Mutating a nanobody against the OCT domain of Obg

The site on the OCT domain of the Mesoplasma florum GTPase Obg mixes acidic side chains with hydrophobic ones, spread across helices and an exposed strand edge. A binder has to cover the nonpolar surface without leaving charges or backbone groups short of hydrogen-bond partners. All structures and binding effects described here were predicted by computation, and none was measured.

Target sequence: RLEEDEEDIQIINKGNGRWEVAGDTIYKIYQKFPITTDDNLLLFNEKLKKSGVYDMLRERGVGAGDIVKVFEYELEWMD

Starting nanobody: QVQLQESGGGLVQAGGSLRLSCAGSGRTSSIVVMAWFRQAPGKEREFVSSIRTSDDSTVYRDSVKGRFTIARDNAANAVYLQMNSLKPEDTAVYYCAAQSRSILNPYWGQGTQVTVSS

Numbering runs sequentially along each chain, with no antibody scheme. In the starting model, the binder's CDR3 paired its backbone with target E76, and its L104 lay against target Y54, V68, L75 and W77. Each trial was compared with the parent sequence, meaning the best design up to that point.

The first trial, R to V at position 101 in CDR3, ranked lower. The arginine had formed a salt bridge with target D38, which a short, uncharged valine cannot do. The variant could not be placed reliably, so that explanation is an inference.

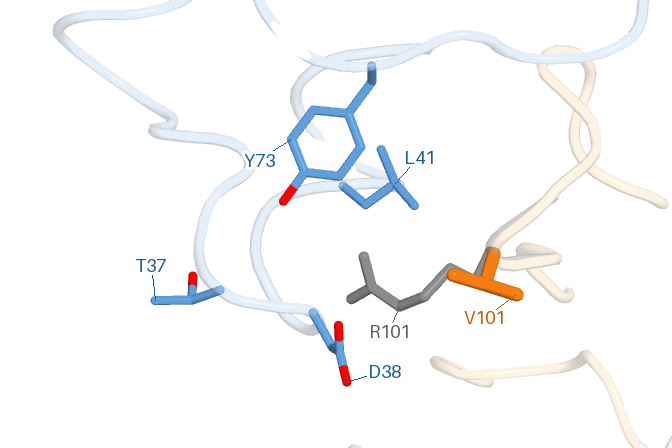
R to V at position 101 near target D38 and L41, with the old side chain gray, the new one orange and target residues blue. Dashes in these pictures mark polar contacts in a single prediction; some don't hold up in repeat predictions, and the text doesn't count them.

S to G at position 102 left the ranking essentially unchanged and was not kept. Both residues made a backbone hydrogen bond with target E76, suggesting that the side chain mattered little in this arrangement of CDR3.

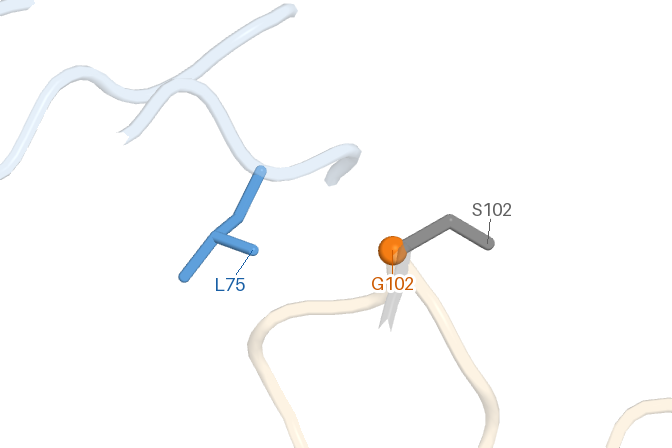
S to G at position 102, beside target L75.

The next trial combined S to R at position 30 in CDR1 with S to A at position 100 and L to H at position 104 in CDR3, and it was predicted to stabilize the complex. Binder R30 gained a salt bridge with target E76, where serine had no lasting contact. A100 grazed target M78 as well as L41. H104 left the leucine's hydrophobic pocket, lying against target M78 and hydrogen-bonding to the D79 backbone. The loop had shifted: binder I103 now filled that pocket and paired with the strand, while S102 moved against target M78. No single mutation can be credited, and all three entered the parent sequence.

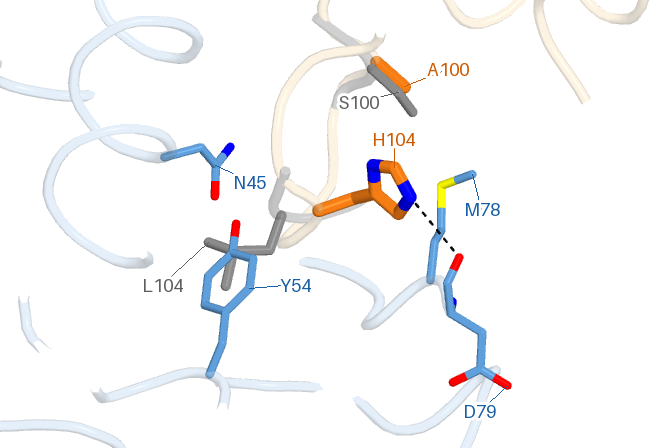
L to H at position 104 and S to A at position 100 near target Y54, M78 and D79, with the old binder laid onto the new pose.

The calculation disfavored S to R at position 57 in CDR2. Serine had brushed target D39, but arginine found no steady partner despite the nearby acid. Binder V33 also lost contact with D39, and binder I103 lost its backbone bond to target M78.

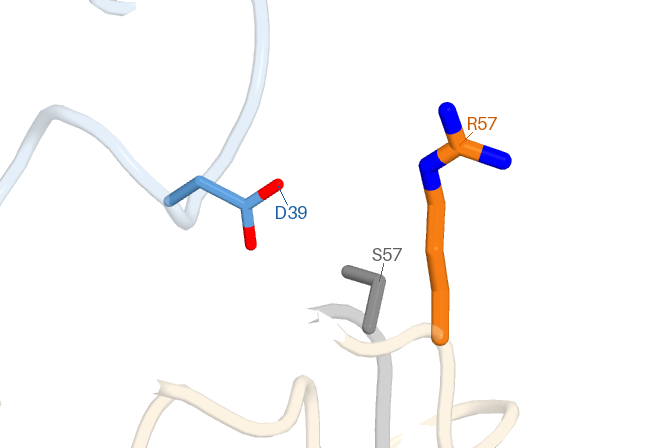
S to R at position 57, near target D39.

A to F at position 100 ranked far lower. Alanine had only lightly touched target L41 and M78, and the variant had no dependable binding geometry. There may be too little room for a ring at this point in the loop.

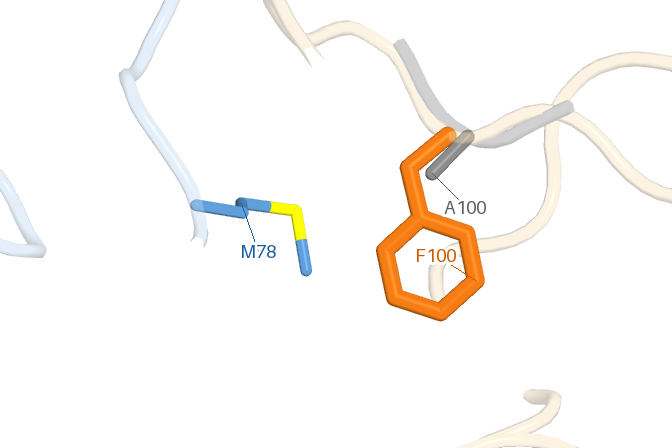
A to F at position 100, beside target M78.

I to V at position 103 was predicted to destabilize the complex greatly. Isoleucine had nestled among target L48, Y54, V68, L75 and W77, with backbone bonds to E76 and M78. Valine is only one carbon smaller, yet its placement was uncertain, suggesting that this pocket needs to be well filled.

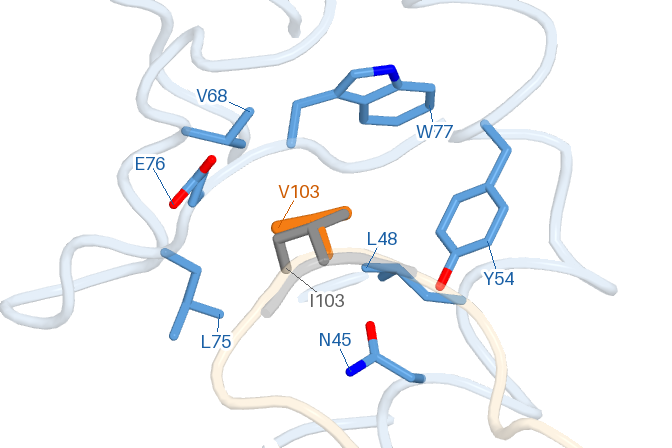
I to V at position 103, among target L48, Y54, V68, L75 and W77.

Q to L at position 99 in CDR3 was strongly disfavored. Glutamine had rested on target L41 and L42 while hydrogen-bonding to N45. Leucine offers similar bulk without the amide, so the missing polar group is a plausible cause, though no reliable model emerged to confirm it.

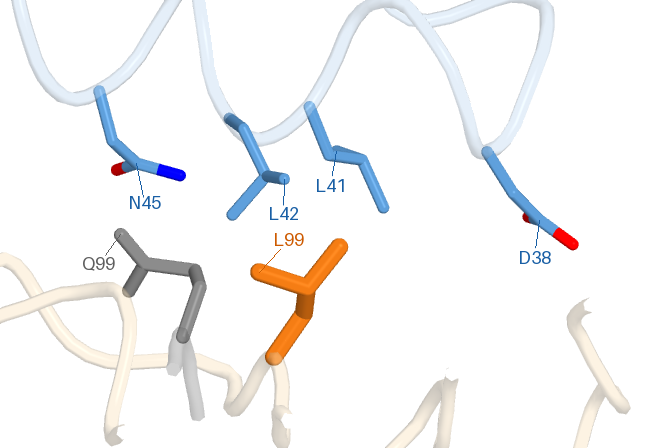
Q to L at position 99, with target L41, L42 and N45.

Together, R to H at position 30, I to V at position 103 and H to Y at position 104 ranked far lower. They altered the partner of target E76, the pocket residue and the contact with target M78 and D79, leaving the binding mode unresolved. Valine alone had already caused a large drop, so little can be said about the other two.

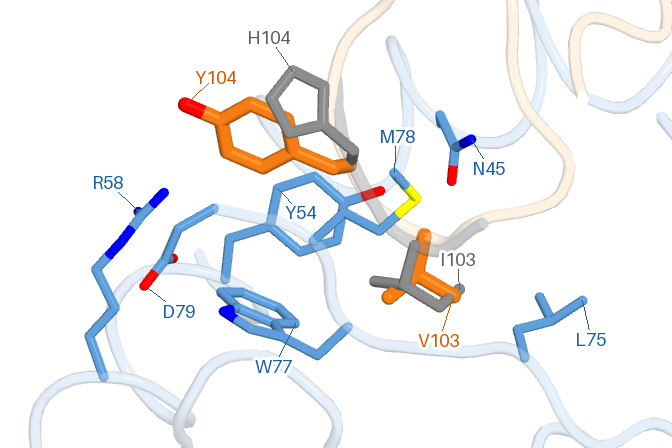
I to V at position 103 and H to Y at position 104, near target Y54, W77 and M78.

A trial of R to H at position 52 in CDR2, Q to R at position 99 and P to L at position 106 in CDR3 was also strongly disfavored. In the parent sequence, R52 formed a salt bridge with target D39, Q99 bonded to target N45, and P106 lay on target L42 and E46. With no trustworthy structure, the effects could not be separated.

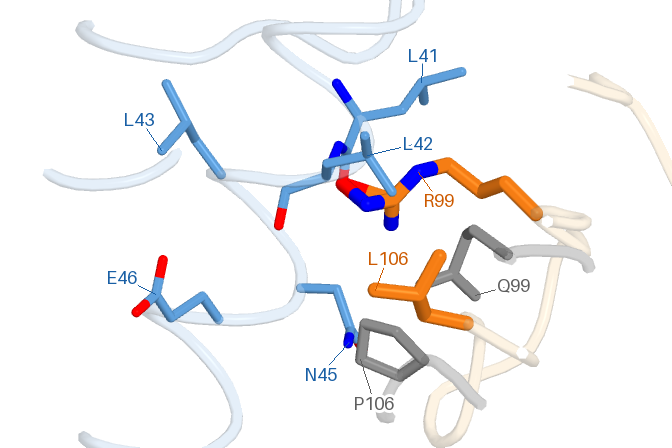
Q to R at position 99 and P to L at position 106, near target L42, N45 and E46.

S to Y at position 102 was predicted to destabilize the complex severely. Serine had sat against target M78 with its backbone bonded to N45. The variant found no well-defined position, perhaps because tyrosine crowded the space beside the strand.

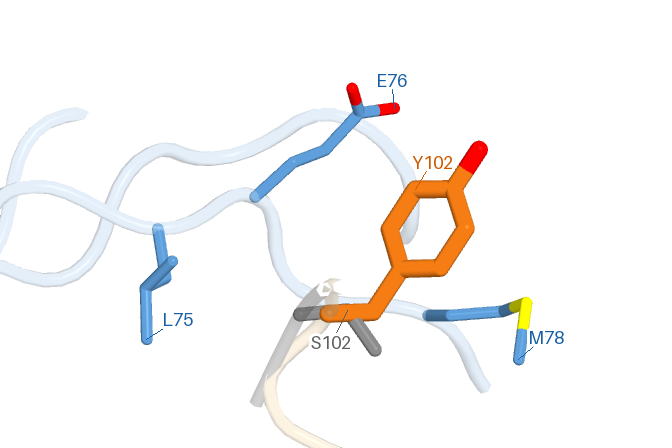
S to Y at position 102, near target L75, E76 and M78.

R to L at position 52, Q to W at position 99 and H to W at position 104 together ranked far lower. They removed the charge facing target D39 and put large rings in place of the side chains bonded to target N45 and D79. Any of these could explain why the complex could not be modelled with confidence.

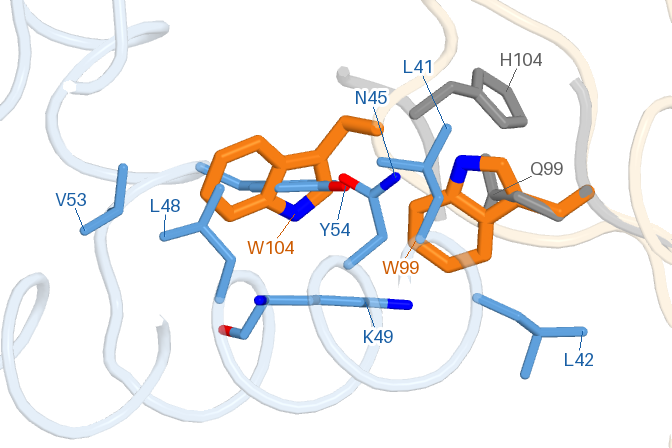
H to W at position 104 and Q to W at position 99 near target L42, N45 and Y54, with the variant laid onto the earlier design's pose.

P to I at position 106 was favored by the calculation and joined the parent sequence. Proline had touched target L42 and E46, while isoleucine lay along N45 and E46. Nearby, the backbone bond to target Y54 passed from binder H104 to I103, H104 settled against Y54, and binder A100 closed on target M78. Releasing proline's backbone constraint may have let the loop seat better.

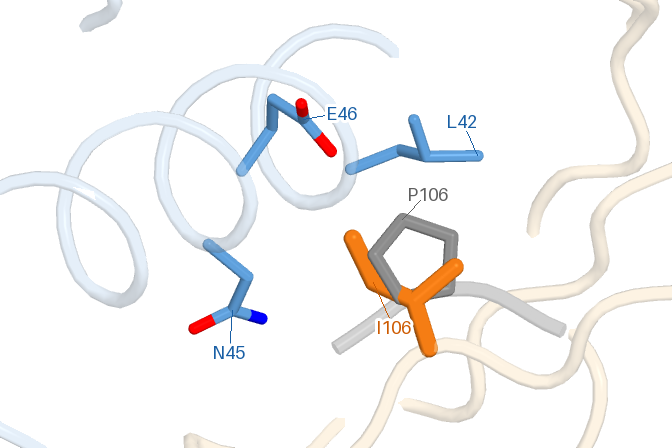
P to I at position 106, with target L42, N45 and E46.

Tried on this new parent sequence, S to R at position 57 ranked lower. Arginine this time formed a salt bridge with target D39, where serine had no steady contact. However, binder R101 lost touch with target L75, and binder H104 lost a backbone bond to target M78. In both backgrounds, this mutation coincided with looser CDR3 contacts along the strand.

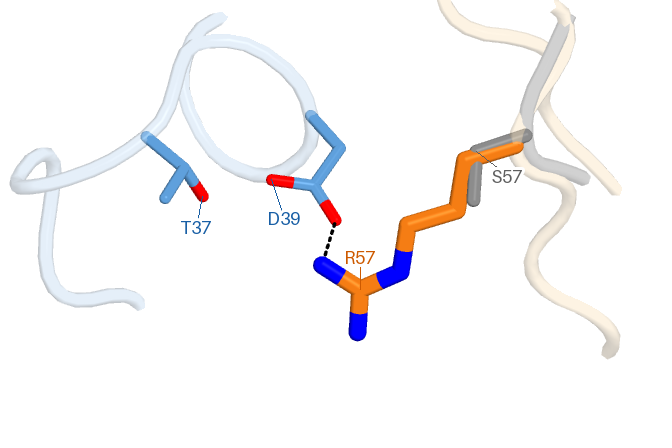
S to R at position 57, near target T37 and D39.

R to Y at position 101 was predicted to stabilize the complex and was carried forward. Tyrosine gave up the salt bridge with target D38 but kept arginine's contacts with L41 and L75. A rigid ring probably suits those leucines better than a flexible, charged chain. The earlier valine may therefore have lacked reach as much as charge.

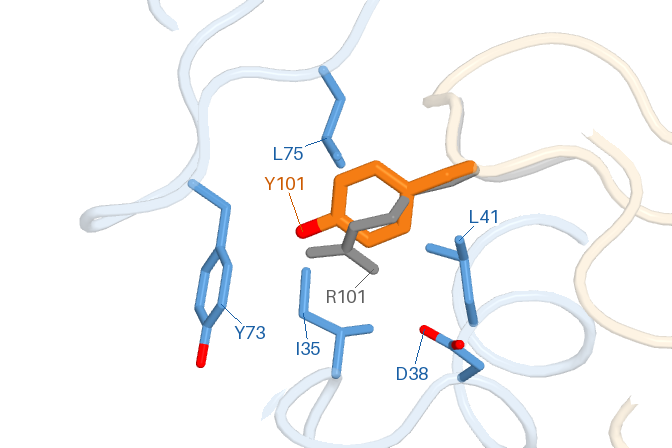
R to Y at position 101, with target D38, L41 and L75.

On the updated parent sequence, S to G at position 102 was strongly disfavored. Serine now lay against target M78 with a backbone bond to N45, and the glycine variant could not be placed reliably. The same mutation had been neutral before the loop shifted, so the new arrangement may depend on that small side chain or on a less flexible backbone.

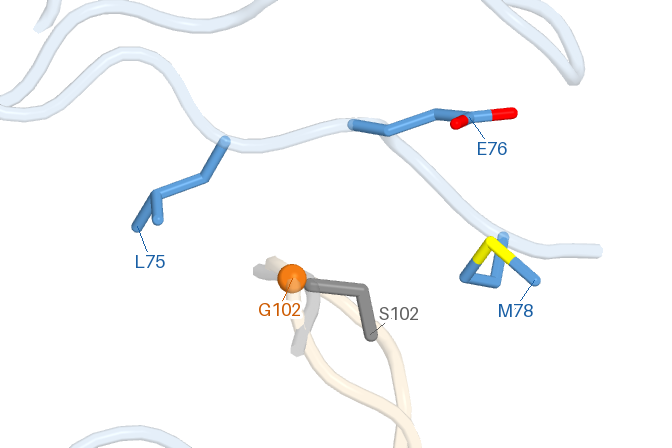
S to G at position 102, near target L75, E76 and M78.

Combining S to R at position 57, Y to R at position 101 and S to G at position 102 ranked far lower. The ring on target L41 and L75 and the serine against M78 were both gone, and the binding mode was uncertain. Each mutation ran against a preference already seen singly, and glycine alone could account for a large drop.

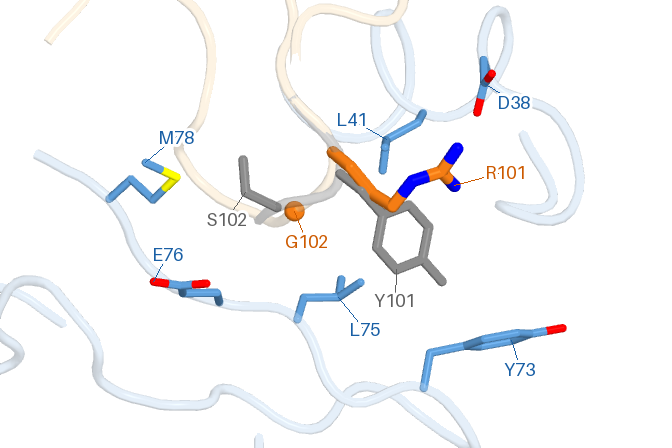
S to G at position 102 and Y to R at position 101, near target L41, L75 and M78.

I to P at position 106 was predicted to destabilize the complex greatly. Both residues touched target L42, N45 and E46, so their direct contacts did not explain the result. With proline, binder Q99 lost its hydrogen bond to target N45, framework F47 left target L43, and the backbone bond to target Y54 returned from binder I103 to H104. This again suggested an effect on loop shape.

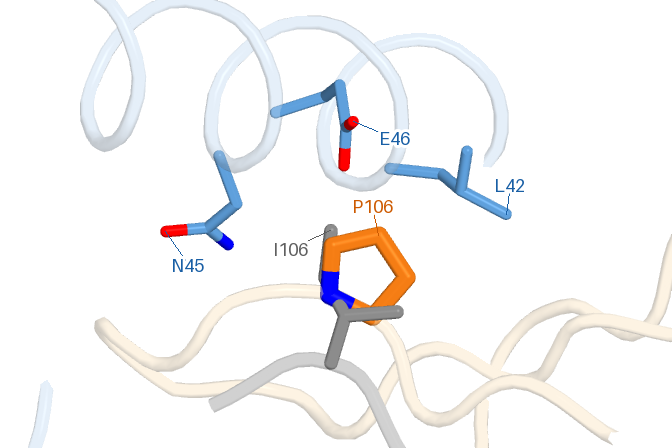
I to P at position 106, with target L42, N45 and E46.

The best design carried R30, A100, Y101, H104 and I106. It ranked far higher than the starting nanobody, although confidence in its predicted interface was only moderate.

Final sequence: QVQLQESGGGLVQAGGSLRLSCAGSGRTSRIVVMAWFRQAPGKEREFVSSIRTSDDSTVYRDSVKGRFTIARDNAANAVYLQMNSLKPEDTAVYYCAAQAYSIHNIYWGQGTQVTVSS

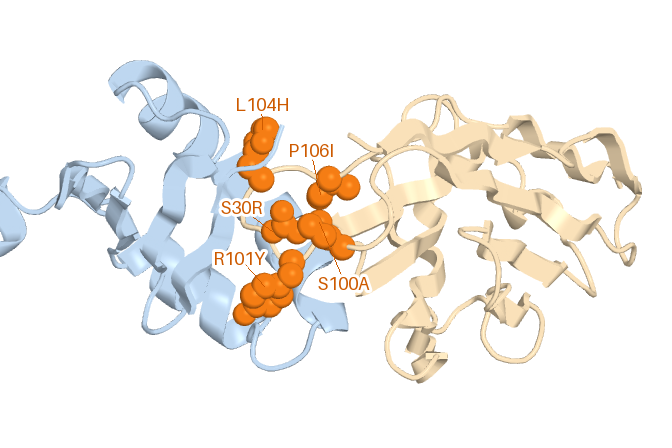
The final complex, with the target pale blue, the binder pale orange and the side chains that differ from the start as orange spheres.

For this target, the predictions favor a CDR3 that pairs its backbone with target E76 and M78 and fills the pocket formed by L48, Y54, V68, L75 and W77 with isoleucine at binder position 103. Around it, they favor glutamine at 99 to bond with target N45, small residues at 100 and 102, tyrosine at 101 over target L41 and L75, and isoleucine at 106. Binder R30 and R52 paired with target E76 and D39, and H104 lay on Y54 and W77 and bonded to R58, but none of these was tested alone. Framework F37 and F47 covered target L43. The calculation disfavors valine at 101 or 103, leucine at 99, rings at 100 or 102, glycine at 102 in the shifted loop, proline at 106, and arginine at 57, even when it forms a salt bridge.